Nanobody mutations against a nuclear transport factor 2 family protein

Target, a nuclear transport factor 2 family protein: MTAQATDRDAILRVAQDYVEGMLFADESRLRSAFHPQCRIIGHFRGELEWLSLDDFVGALLDAGPALAEGGTPVWDVQALDITGDAASLKVVDDYAEMRFTDYLSLLKIGGRWSIINKLYYLHD

Starting nanobody, numbered sequentially along the chain: QVQLVESGGALVQPGGSLRLSCAASGFTVYDYAMRWYRQAPGKEREWVAGISARRGSTKYEDSVKGRFTISRDDARNTVYLQMNSLKPEDTAVYYCAKIDAEGAYSIKYYWGQGTQVTVSS

This is the structural model for those sequences.
Amino acid sequence: MTAQATDRDAILRVAQDYVEGMLFADESRLRSAFHPQCRIIGHFRGELEWLSLDDFVGALLDAGPALAEGGTPVWDVQALDITGDAASLKVVDDYAEMRFTDYLSLLKIGGRWSIINKLYYLHD
Amino acid sequence: QVQLVESGGALVQPGGSLRLSCAASGFTVYDYAMRWYRQAPGKEREWVAGISARRGSTKYEDSVKGRFTISRDDARNTVYLQMNSLKPEDTAVYYCAKIDAEGAYSIKYYWGQGTQVTVSS
């Protein structure tokens, strides 16, 4: 039995809920993955974006699903570091024909892992 | 005003080929991601193929990979879908879409009217 192996599985499920929630415009999965006070931060074509969770979710719902039901999400975990109740996760994912690298900060609060910050880089 | 007009849909036998065209107006296809979707009777619209803005990188849904080719003619402001080795499962209305990204997560879709492809044995 390892607490870190259990935490690793939980963090990866949170990441799956984030990615699939985003791709399928699934509000409940998105809100289950993110802490309500999180921020989504990065540059889009030279412009700084600094979104609240509500702004991020709202924009995704307005856009609608980026994949049809049955489509295959394209994403891959690059690195995961867990120290106690804190973690750093690096993911590369495809959204709407764009490729992103995400740096996700996670925190375990009340036994539950949540994304507390998403820093992204949009690839050319 | 953005318009997308699909054409080239037809009735064809299994193993046949078709080329679909998506004539665009109100924007330059070179500057935007463009995609083909399809919708079979009683099913949800599904993504088929995409071509990225500018660089023109292409991606395909697994079931069409190797059989379908998306391409872009900048001079004619037109996107194509070459469909080879057609199967009855490819029967659907095919839609062209313009993808307009106003922010990383603020994506807008503009759709054409669709063109019917029927593959019957």

All structures and outcomes here were predicted rather than measured, and real binding may differ.

1. The first design made A104T in the binder's CDR3. The starting nanobody could not be placed reliably on the target, so A104 had no assignable contacts. Given A104T, the model expected diminished binding. The placement remained uncertain, leaving no structural explanation, and the starting sequence stayed as the baseline.

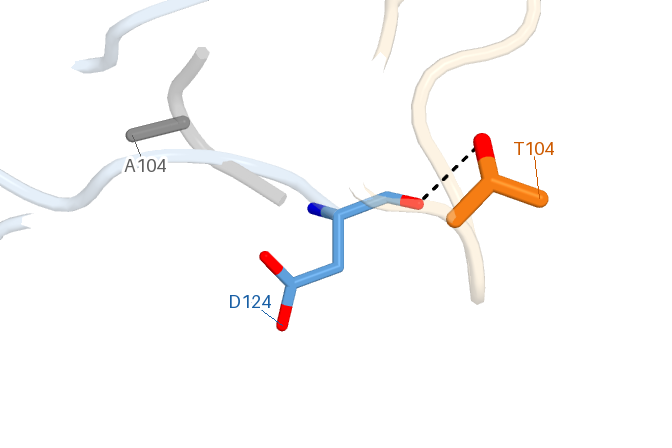
A104T near target D124, with the old binder laid onto the new pose, the old side chain in gray, the new one in orange and the target residue in blue. Each close-up shows one of several predicted models, with close polar atoms joined by dashes; a bond that most other predictions lack is treated as absent in the text.

2. K59H replaced a CDR2 lysine whose partners were likewise unknown. In predicted binding, this design was far superior to the baseline. The nanobody now took a definite position, with H59 hydrogen-bonded to target E97. That bond may have helped, as may removing the lysine's positive charge. K59H was carried forward.

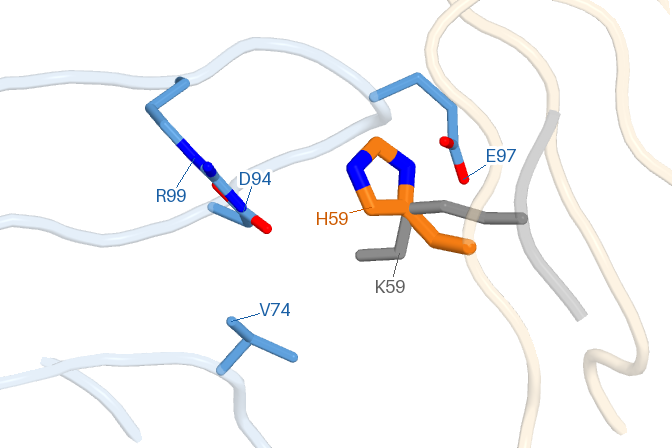
K59H with target V74, D94, E97 and R99.

3. Y105M changed a CDR3 tyrosine that lay against target M22, F56, L60, Y95, F100, K118 and Y120 and hydrogen-bonded to K118. Modelled binding strength seemed far lower than for the baseline, and the mutation was dropped. The binder no longer had a dependable pose. A flexible methionine probably could not fill this largely hydrophobic pocket as a flat aromatic ring did.

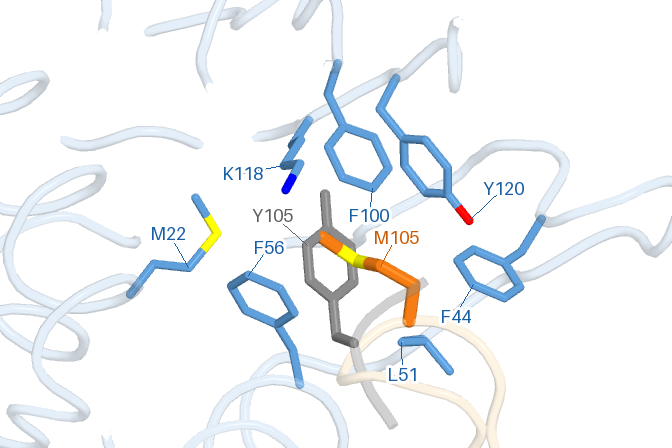
Y105M among target M22, F44, L51, F56, F100, K118 and Y120.

4. R55G removed a CDR2 side chain that rested on target D124. The variant was predicted to be a much weaker binder than the baseline, so R55 stayed. The model could not settle on a placement. Losing a positive charge beside an aspartate, or loosening the loop with glycine, could have been responsible.

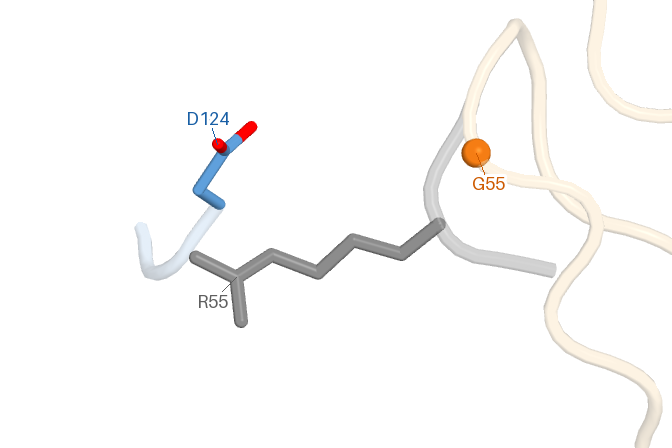
R55G beside target D124.

5. I107F enlarged a CDR3 residue that touched target A63, Y95 and A96. Predicted affinity improved, and this design became the baseline. F107 met target A59, A63 and Y95, and the pose shifted. Binder R35 and Y37 gained hydrogen bonds to the backbone of target A63 and D62, respectively, and binder W47 reached target G64. Binder A33 and R35 left target E97, and R35 lost its bond to the backbone of target A66. The gain may have come from this reseating against the helix as much as from the ring itself.

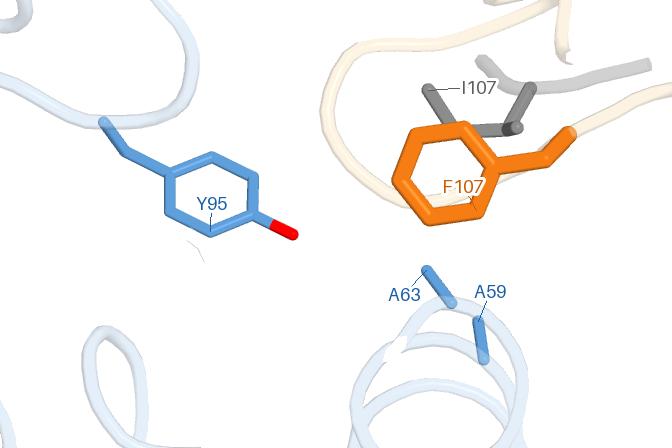
I107F with target A59, A63 and Y95, the old binder laid onto the new pose.

6. A101L lengthened a CDR3 alanine that touched target F44. In silico, it left affinity about the same and was not kept. L101 reached target M98 as well as F44, which suggested that extra hydrophobic contact here was worth little.

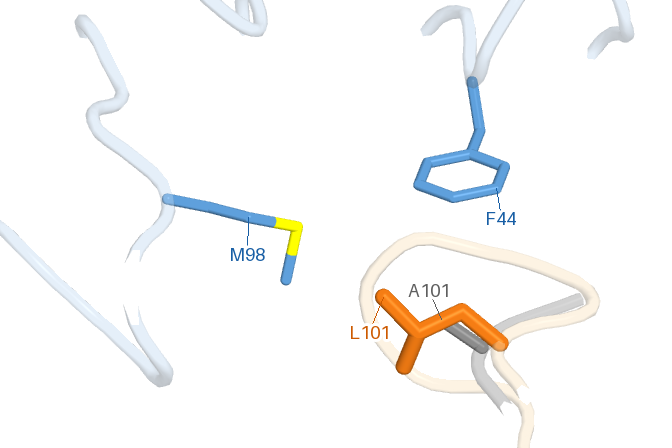
A101L with target F44 and M98.

7. H59M changed the CDR2 histidine, which in the shifted pose lay along target loop residues A66, L67 and A68. Given H59M, the model expected improved binding, and this became the baseline. M59 held those contacts and added target P65, while binder I99 came against target A63. A flexible, nonpolar side chain plausibly suited this nonpolar stretch better than histidine.

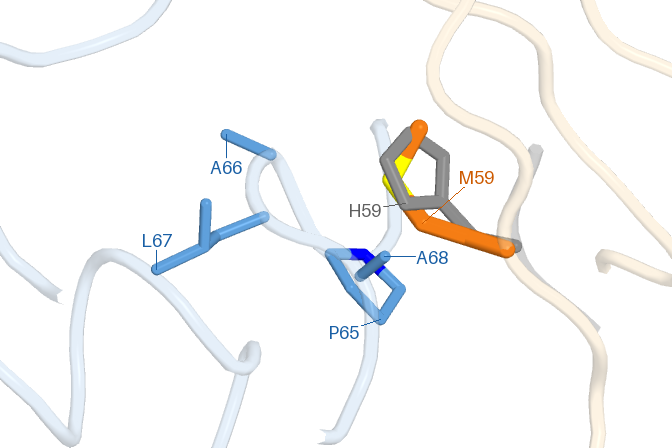
H59M along target P65, A66, L67 and A68.

8. A53S added a hydroxyl to a CDR2 alanine that only grazed target E97. In predicted binding, the design was on par with the baseline and was not adopted. S53 was just as marginal against E97, so the hydroxyl apparently found no useful partner.

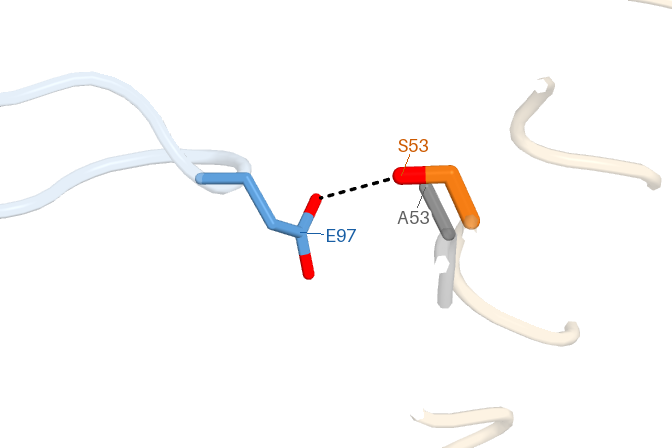
A53S near target E97.

9. A101P put proline in place of the CDR3 alanine touching target F44. Computed binding strength seemed level with the baseline, and A101 stayed. P101 kept the F44 contact, suggesting that the loop could accept a more constrained backbone here without profiting from it.

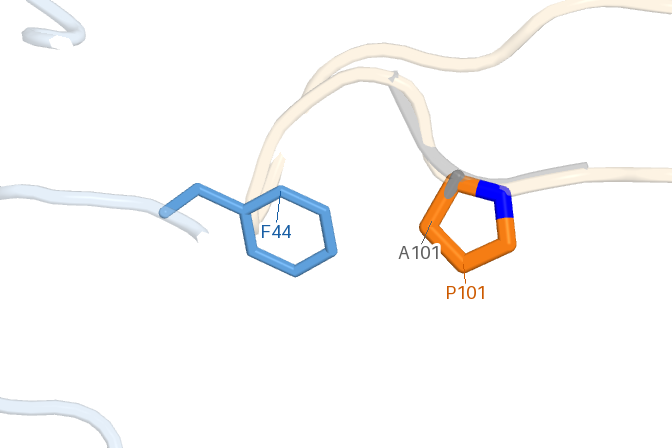
A101P beside target F44.

10. Y109M replaced a CDR3 tyrosine that leaned on target D62 and hydrogen-bonded to the backbone of D62 and A63. The variant was predicted to be a weaker binder than the baseline and was set aside. M109 only brushed D62. The likely cost was the loss of both the ring's packing and the hydrogen bonds at the helix end.

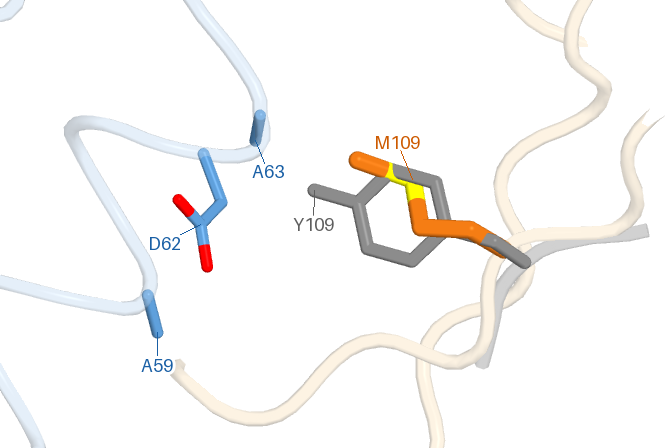
Y109M with target A59, D62 and A63.

11. Y109L put leucine in place of the same tyrosine, the partner of target D62 and A63. Predicted affinity was compromised, and the baseline stood. L109 scarcely reached D62. Elsewhere, binder K65 gained packing against target E69, and binder A101 lost target F44. Hydrophobic bulk alone apparently could not replace the tyrosine.

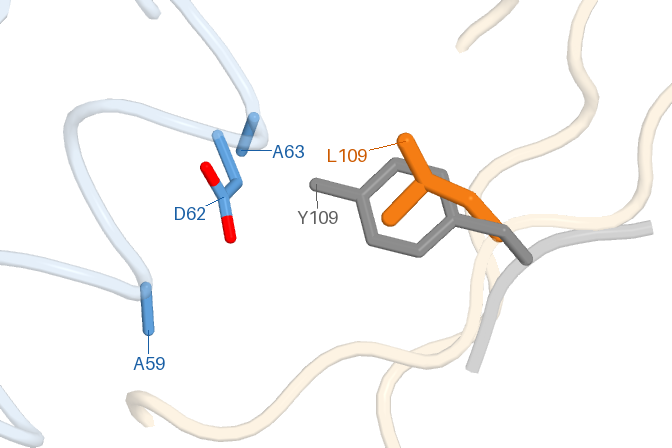
Y109L with target A59, D62 and A63.

12. A104G removed the methyl group of a CDR3 alanine that sat against target F100 and Y120 and hydrogen-bonded through its backbone to target E49. In silico, it lowered affinity sharply and was discarded. No reliable pose remained. Glycine probably gave up a snug contact and made the loop too mobile beside binder Y105.

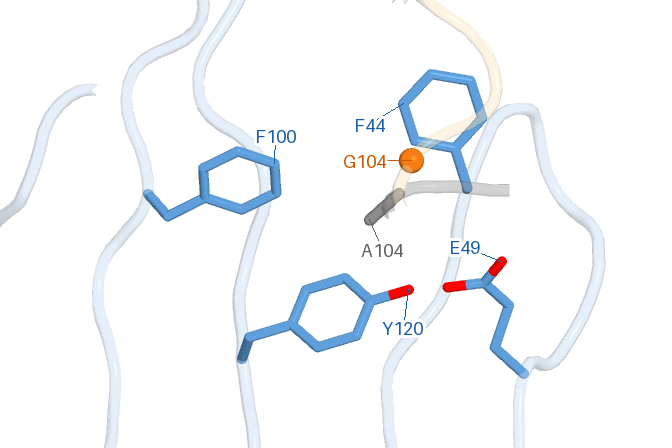
A104G with target F44, E49, F100 and Y120.

13. Y105F removed the hydroxyl from the CDR3 tyrosine, which now contacted target M22, I40, L51, F56, Y95, F100, K118 and Y120 and hydrogen-bonded to K118. Given Y105F, the model expected essentially unaltered binding, and Y105 was retained. F105 kept most of the packing and a backbone hydrogen bond to target E49, but lost the L51 contact and the K118 bond. Binder F107 also lost target Y95. The ring therefore seemed to matter more than the hydroxyl.

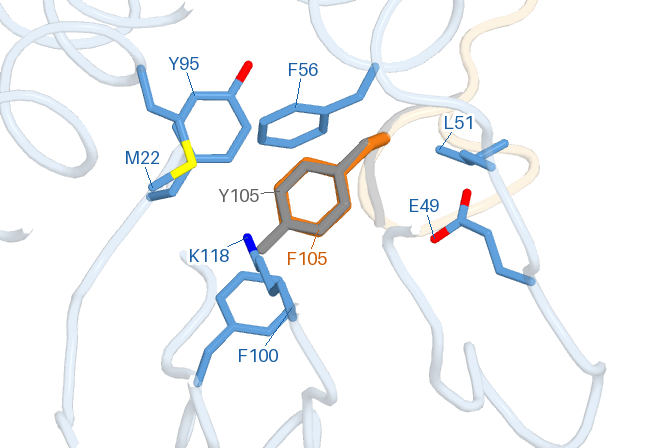
Y105F among target M22, E49, L51, F56, Y95, F100 and K118.

14. Y109N put a short amide in place of the tyrosine bonded to the backbone of target D62 and A63. In predicted binding, the design was far inferior to the baseline and was not kept. N109 made no lasting target contact. Binder I99 lost target A63, although binder K65 gained packing against target E69. Asparagine was presumably too short to reach the helix, despite its ability to form hydrogen bonds.

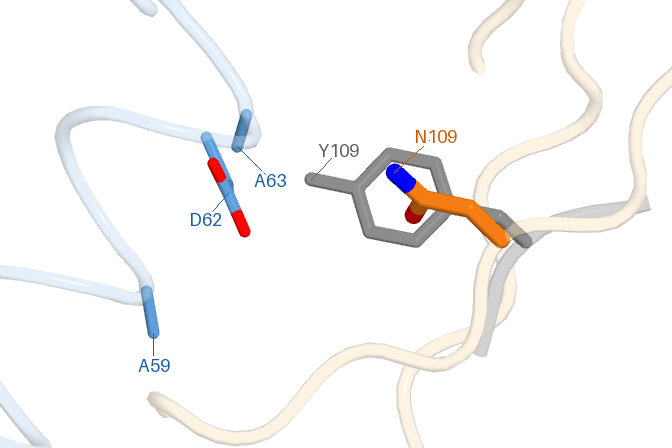
Y109N with target A59, D62 and A63.

15. Y105I placed a branched aliphatic residue where the tyrosine filled the target pocket around M22, F56 and F100 and bonded to target E49 and K118. Modelled binding strength seemed far lower than for the baseline, which was left unchanged. The binder could no longer be placed with confidence. As with methionine, hydrophobicity without an aromatic ring appeared insufficient.

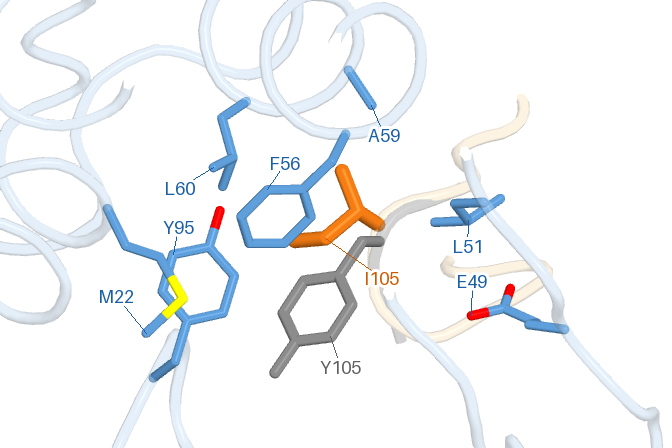
Y105I among target M22, E49, L51, F56, A59, L60 and Y95.

The best design overall was design 7, which differed from the start by K59M, reached by way of histidine, and I107F. It was predicted to bind far better than the starting nanobody, with a confidently modelled interface.

Final sequence: QVQLVESGGALVQPGGSLRLSCAASGFTVYDYAMRWYRQAPGKEREWVAGISARRGSTMYEDSVKGRFTISRDDARNTVYLQMNSLKPEDTAVYYCAKIDAEGAYSFKYYWGQGTQVTVSS

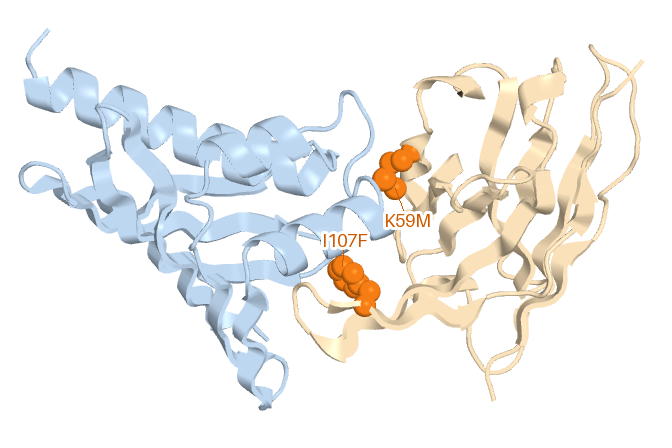
The whole final complex, with the target in pale blue, the binder in pale orange and the side chains changed by K59M and I107F as orange spheres.

The predictions favored an interface built on CDR3. Binder position 105 needed an aromatic ring, tyrosine or phenylalanine, in the target pocket lined by M22, I40, F56, Y95, F100 and Y120. Alanine suited binder position 104, where the loop backbone bonded to target E49. Along the target helix ending at D62 and A63, the model preferred phenylalanine at binder position 107 and tyrosine at 109, with binder R35 and Y37 also bonding to the target backbone. The adjoining target loop, P65 to A68, favored methionine at binder position 59, flanked by framework contacts: binder W47 on target G64 and P65, and a salt bridge from binder K65 to target E69.

Binder positions 53 and 101 tolerated the mutations tried but gained nothing from them. The predictions argued against nonaromatic residues at binder position 105, methionine, leucine and especially asparagine at 109, and glycine at 104. Threonine at 104 and glycine at 55 were also disfavored, though the first was tried before any reliable pose existed and the second before the pose shifted.